Student: What is the target, and where is its site?

Tutor: It is a nucleotidyltransferase family protein from the Microgenomates group. The site combines helices, strands and adjoining loops.

Student: Here is the target sequence: MKQAQGQLDILVTIARLLDRHHIPFLLSGSIAVSFWGYPRATHDIDFVLELSQDQKHELQKTLSTLSRDFLQDVSDLTHETTFYSLYYSPISLKVDLWFEGKQDFQREWGRRRRVTMQGVSVSLVSAEDLILTKLSWCKKVWSDRHFRDCVGMWLVQKGKLDEKYLSDQAKKVGVASLLSQVIATKEY

The starting minibinder, our first template, is: MKKKRRLRLTLKVRYKDGTEEVYQLVHDMEPGEEYEDVPMPHPGVDLTDPDIEILRFSVEEIN

The two are predicted to dock like this:
Amino acid sequence: MKQAQGQLDILVTIARLLDRHHIPFLLSGSIAVSFWGYPRATHDIDFVLELSQDQKHELQKTLSTLSRDFLQDVSDLTHETTFYSLYYSPISLKVDLWFEGKQDFQREWGRRRRVTMQGVSVSLVSAEDLILTKLSWCKKVWSDRHFRDCVGMWLVQKGKLDEKYLSDQAKKVGVASLLSQVIATKEY
Amino acid sequence: MKKKRRLRLTLKVRYKDGTEEVYQLVHDMEPGEEYEDVPMPHPGVDLTDPDIEILRFSVEEIN
């Protein structure tokens, strides 16, 4: 079954809903890679949120107002829950909402880029923070695709990134060696 | 005999002056190729430019 242009419609639908309820978010994942690096096909949408436990409950109620085409997990969210998934069945599209700690989210929020999609302003994670996120995943469970995404973003954005910030943060989260490998890679 | 899968990839943008451009290509998938490894059309423009609006970003299987 084909993956259709409905992906962007769904992204904007969710973004509008979050905005209406004053829930700040950052667009991340493979779609964000397409903005910073080499655009590529994807059928996942990833948002990053920072919410208290009470706000997680409010989020779940808010998302329940979506059409029945969205399949949702009805289990209660706890403080240990790290993400929440929606599944838009007509095009087999997964939307993941990743929960992030307050300090990390505030730092990333301050560096966000705004892009316009179908008339909606969408907050995009910075290239630096997306690289750091993907390398942190590689440290946890290696992924050739995550690493290659970082190489692509580095090559496309070379000369435009805050290299001191990137280096300092890579040390803090323990991915300095992986970042050095990305920087040393000269071809995508 | 295995039929080759084909994708139509579309990126559509609108500029500040209201003009629109569509970037489209057809990609014949190789056996074992992953969906996520297929490139979208490279637009030659900075998609993070605040003067650009993304109207379409789609991948569509065709035969």

Tutor: All the structures and binding effects we discuss are computed, not measured.

Student: What does H42N do in the binder's loop?

Tutor: The mutant is predicted to bind more tightly. Histidine makes no lasting target contact, whereas asparagine rests against target P39, and binder I54 also gains contact with target L8. The smaller side chain may fit better beside the proline. This becomes the template.

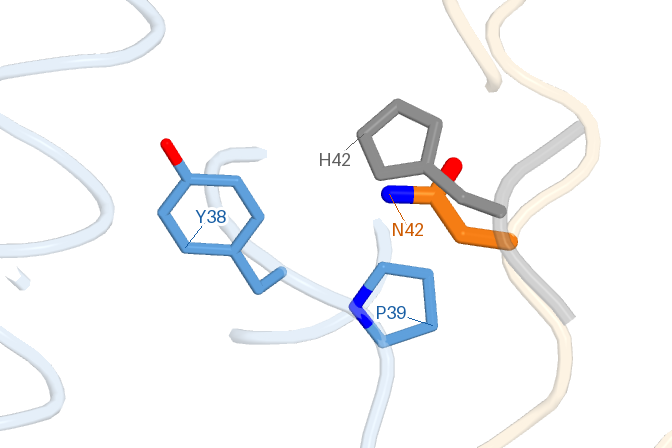
H42N near target Y38 and P39, with the old side chain gray, the new one orange and target residues blue. The close-ups each come from a single predicted structure, whose polar contacts are dashed; the text goes by what most predictions agree on, which may be fewer bonds.

Student: What about P43G in the loop, with E53D in the third strand?

Tutor: Predicted affinity is higher, and both replacements carry forward. Neither residue at 43 keeps a target contact. The shorter D53 still lies against target T116 and Q118 and hydrogen-bonds to the G119 backbone, adding a bond to the Q118 backbone. Meanwhile, binder E34 loses its salt bridge to target R145, and binder T48 its packing against target R113. The new bond may help, but so may glycine's flexibility.

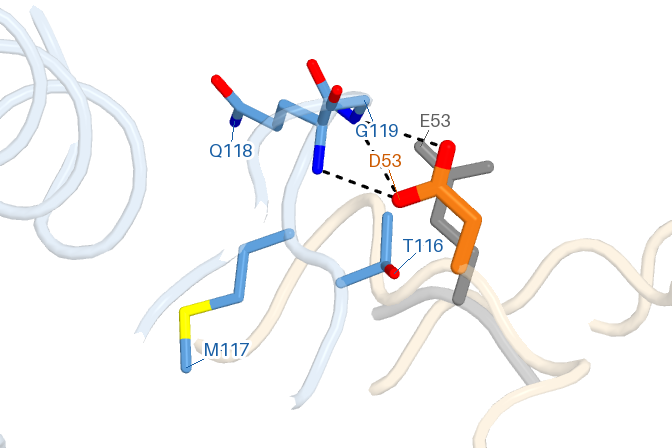
E53D beside target T116 to G119.

Student: And I54S with F57E, both in that strand?

Tutor: They are predicted to impair binding severely, leaving no reliable bound arrangement. In the template, I54 touches target F35 and pairs its backbone with T116 and Q118, while F57 meets target S34. Both replacements trade hydrophobic bulk for polarity, so either could be responsible.

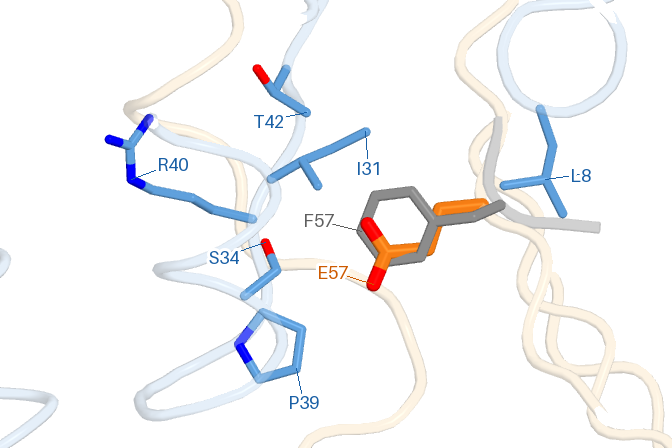
F57E overlaid on the earlier design's pose, near target L8, I31 and S34.

Student: How does Y35F in the loop fare with D53I?

Tutor: This mutant is predicted to bind far more weakly, and its placement is uncertain. Binder Y35 normally lies against target A41, T42 and H43. Phenylalanine lacks its hydroxyl, and isoleucine cannot make the side-chain hydrogen bonds of D53. The two effects cannot be separated.

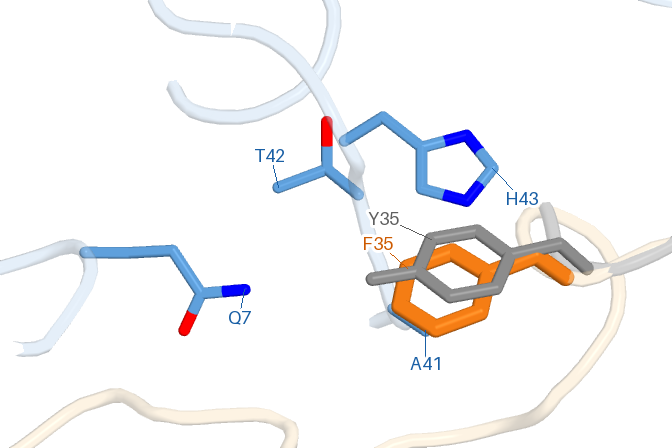
Y35F near target A41, T42 and H43.

Student: What happens with I54R alone?

Tutor: Predicted affinity is much lower, with no dependable docking. A long, charged side chain probably suits the hydrophobic spot beside target F35 poorly, and may disturb the backbone pairing too.

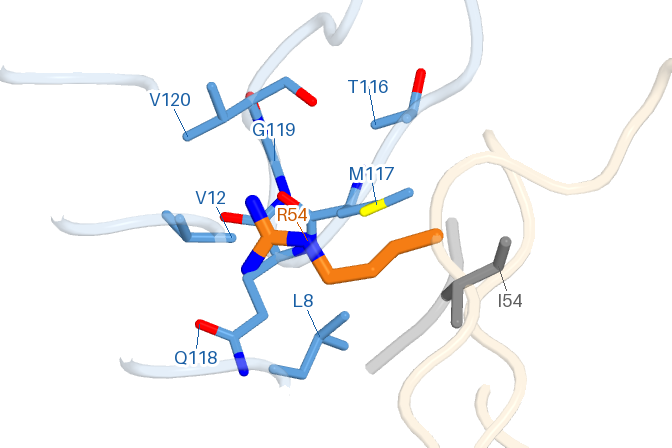
I54R overlaid on the earlier design's pose, near target L8 and T116 to V120.

Student: How about E36D in the loop, with D53E?

Tutor: Predicted binding is about the same, so the template stays. D36 keeps the salt bridge to target R145 and exchanges a backbone hydrogen bond to R40 for a salt bridge. Binder E34 regains its bridge to R145, while E53 loses the bond to the target's Q118 backbone. Gains and losses may cancel, or each may be small.

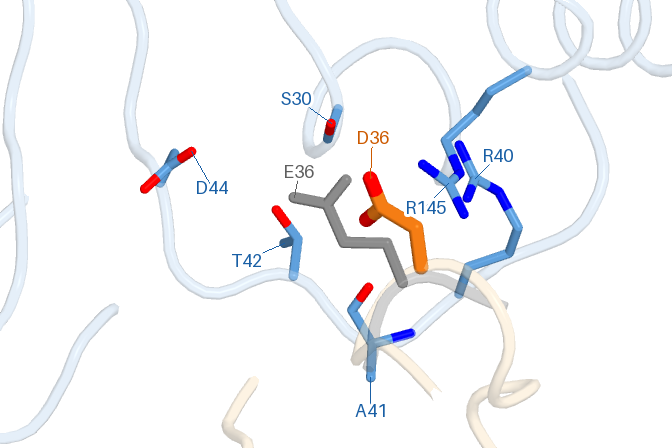
E36D near target R40 and R145.

Student: What comes of T48H in the loop, with I54F?

Tutor: The pair is predicted to weaken binding sharply, and no trustworthy complex emerges. Binder T48 sits against target F35 and W36 and hydrogen-bonds to R113, and I54 also touches F35. Rings in place of these compact, branched side chains may crowd that surface, though either replacement might suffice.

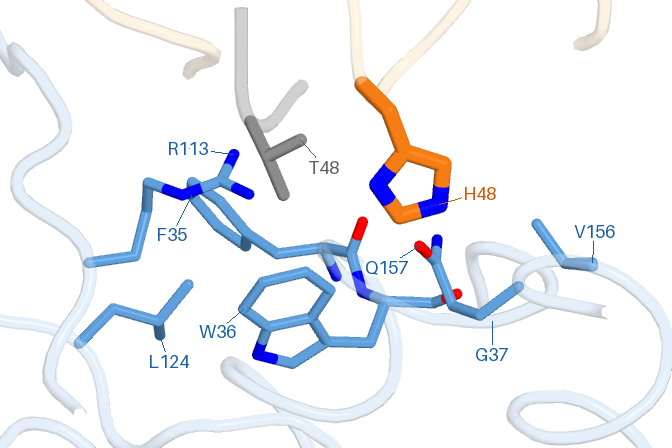
T48H overlaid on the earlier design's pose, near target F35, W36 and R113.

Student: And T48V with F57Y?

Tutor: These are predicted to improve binding, and both enter the template. Valine swaps threonine's hydroxyl for a methyl, giving up a hydrogen bond to target R113 while keeping the one from its backbone. It adds target V115 to its contacts with F35 and W36, which suits a nonpolar patch. Y57 still touches target S34, now also meets F35, and hydrogen-bonds to S34 and the R40 backbone. Binder E34 bridges to target R145 again. Either replacement could supply the gain.

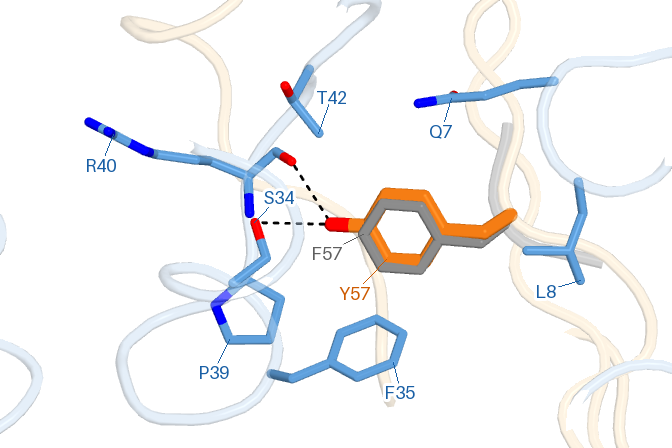
F57Y near target S34, F35 and R40.

Student: What do E36N and P39Q do in the binder's loop?

Tutor: They leave predicted affinity essentially unchanged, and neither is kept. N36 retains the backbone hydrogen bond to target R40 and the contact with R145, and adds a backbone bond to A41. Binder position 39 only grazes the target, before and after. A negative charge at 36 therefore seems dispensable.

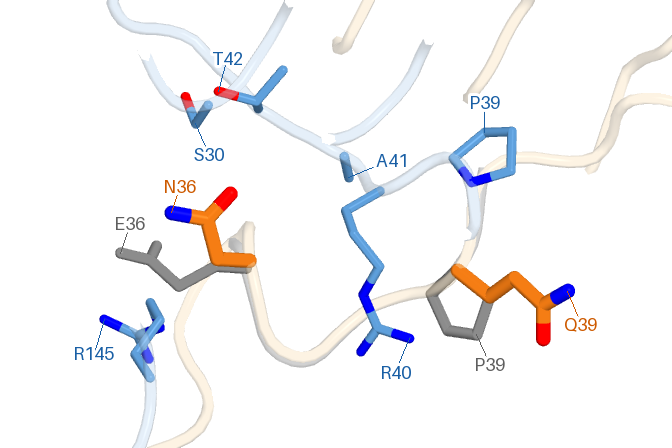
E36N and P39Q near target P39 to T42 and R145.

Student: What about V38Q in that loop, with I54L?

Tutor: The mutant is predicted to bind much more weakly and cannot be placed with confidence. Binder V38 bonds backbone to backbone with target A41, which glutamine could in principle also do. Leucine keeps position 54 hydrophobic but changes its shape. This pair alone cannot show which matters.

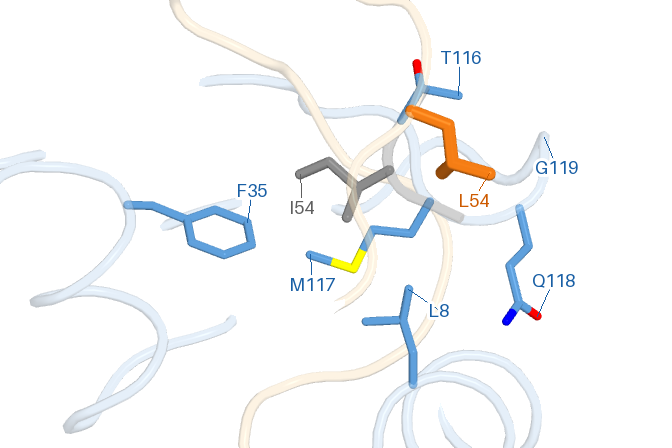
I54L overlaid on the earlier design's pose, near target F35 and T116 to G119.

Student: And I54L by itself?

Tutor: Predicted affinity falls steeply, again without a reliable pose, so this replacement could account for the previous result. Isoleucine branches next to the backbone and favors strands, while leucine branches farther out. That may matter both for fitting against target F35 and for pairing with T116 and Q118.

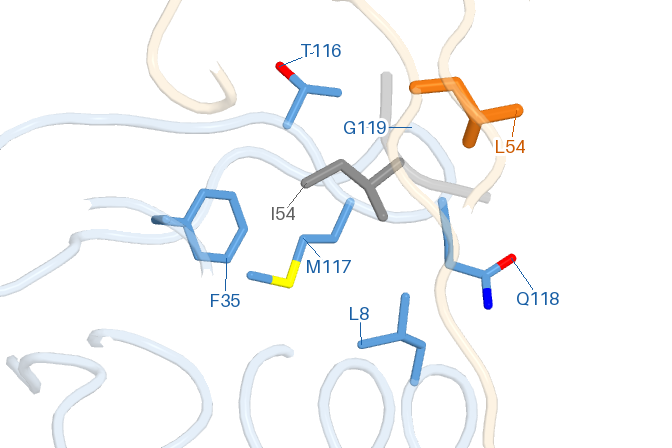
I54L near target L8, F35 and T116 to G119.

Student: How does D53E fare with R56Q, also in the strand?

Tutor: There is no clear change in predicted binding, and the template stands. E53 keeps target T116 and the G119 backbone bond but loses Q118, while binder E36 gains contact with target R40, and I54 with target M117. Either residue at 56 merely brushes target L8. Both acids seem acceptable at 53, which cautions against crediting E53D for the earlier gain.

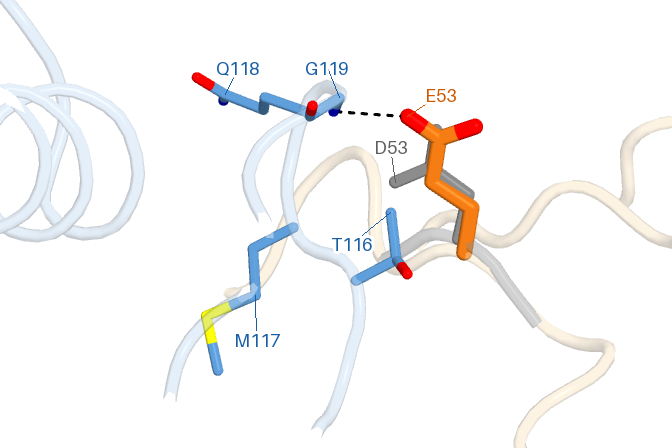
D53E beside target T116 to G119.

Student: What does Y57D do?

Tutor: It is predicted to impair binding greatly. Aspartate loses tyrosine's contacts with target S34, F35 and R40 and touches only L8. New contacts elsewhere, including a backbone hydrogen bond from binder P50 to target T116, do not compensate. A short, charged group probably cannot fill the space the ring occupies.

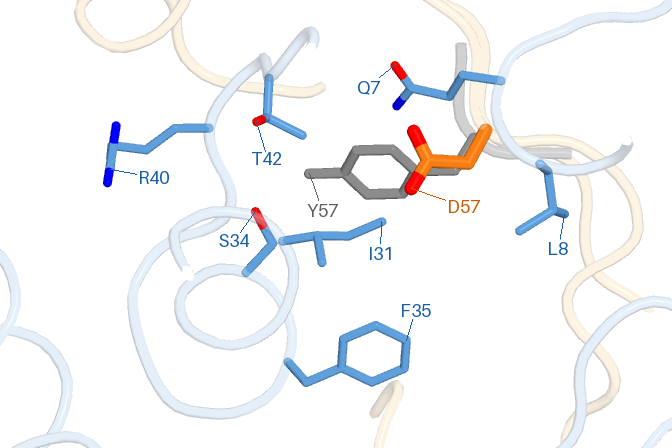
Y57D near target L8, S34, F35 and R40.

Student: And R56Q with Y57F?

Tutor: This mutant is predicted to bind about as tightly as the template, which is retained. F57 still lies against target S34 and F35 but lacks tyrosine's hydrogen bonds, and binder E36 loses its backbone bond to target R40. Position 56 stays at the margin, near target L8. The ring at 57 appears to matter more than the hydroxyl.

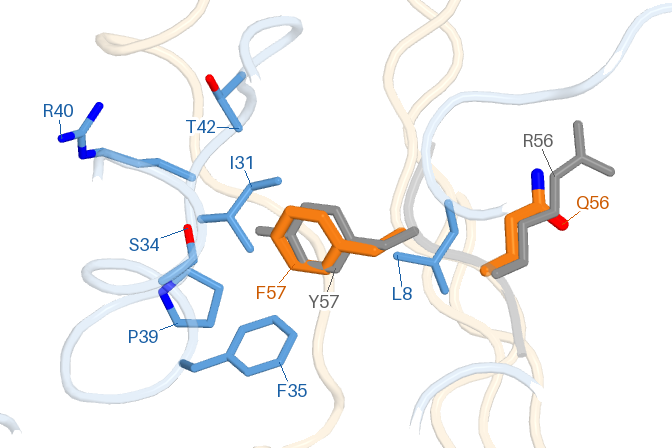
Y57F and R56Q near target L8, S34, F35 and R40.

Student: What about I54L with R56Q?

Tutor: Predicted affinity is far lower, and the bound position is unresolved. Leucine again displaces the isoleucine that meets target F35. Since I54L has this effect alone and other R56Q mutants hold level, position 54 is the likely cause.

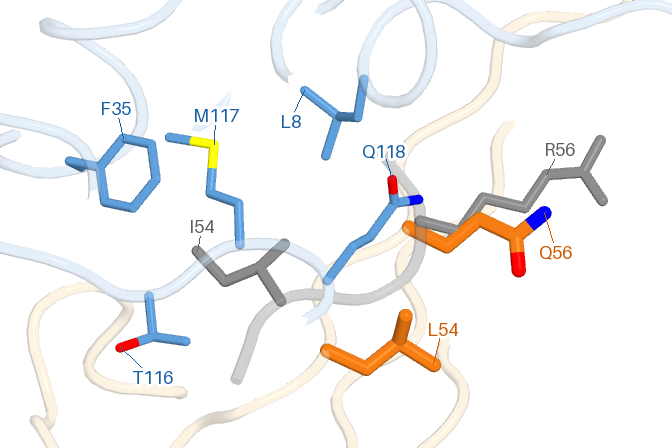
I54L and R56Q near target L8, F35 and T116 to Q118.

Student: Which design is best overall?

Tutor: The one carrying H42N, P43G, T48V, E53D and F57Y. It is predicted to bind far more tightly than the start, with a confidently modelled interface.

Its sequence is: MKKKRRLRLTLKVRYKDGTEEVYQLVHDMEPGEEYEDVPMPNGGVDLVDPDIDILRYSVEEIN

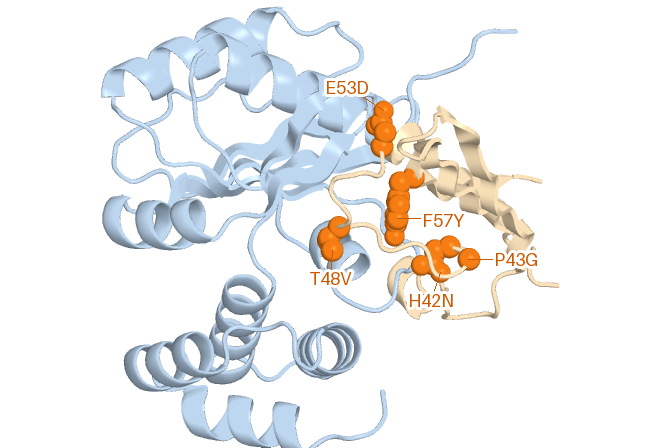
The final complex, with the target pale blue, the binder pale orange and side chains that differ from the start as orange spheres.

Student: So what does this target want from a binder?

Tutor: The predictions favor hydrophobic side chains of the right shape around target F35: isoleucine at binder 54, on a strand paired with target T116 and Q118, and an aromatic ring at 57. They also favor a compact residue such as valine at 48, either acid at 53, and asparagine over histidine at 42.

In the modelled loop, binder V38 and M40 make backbone bonds to target A41 and P39, Y35 lies against target A41 and H43, and E34 and D37 pair with target R145. Binder positions 36, 39 and 56 look more tolerant. The predictions argue most clearly against aspartate at 57 and against replacing I54, even with leucine.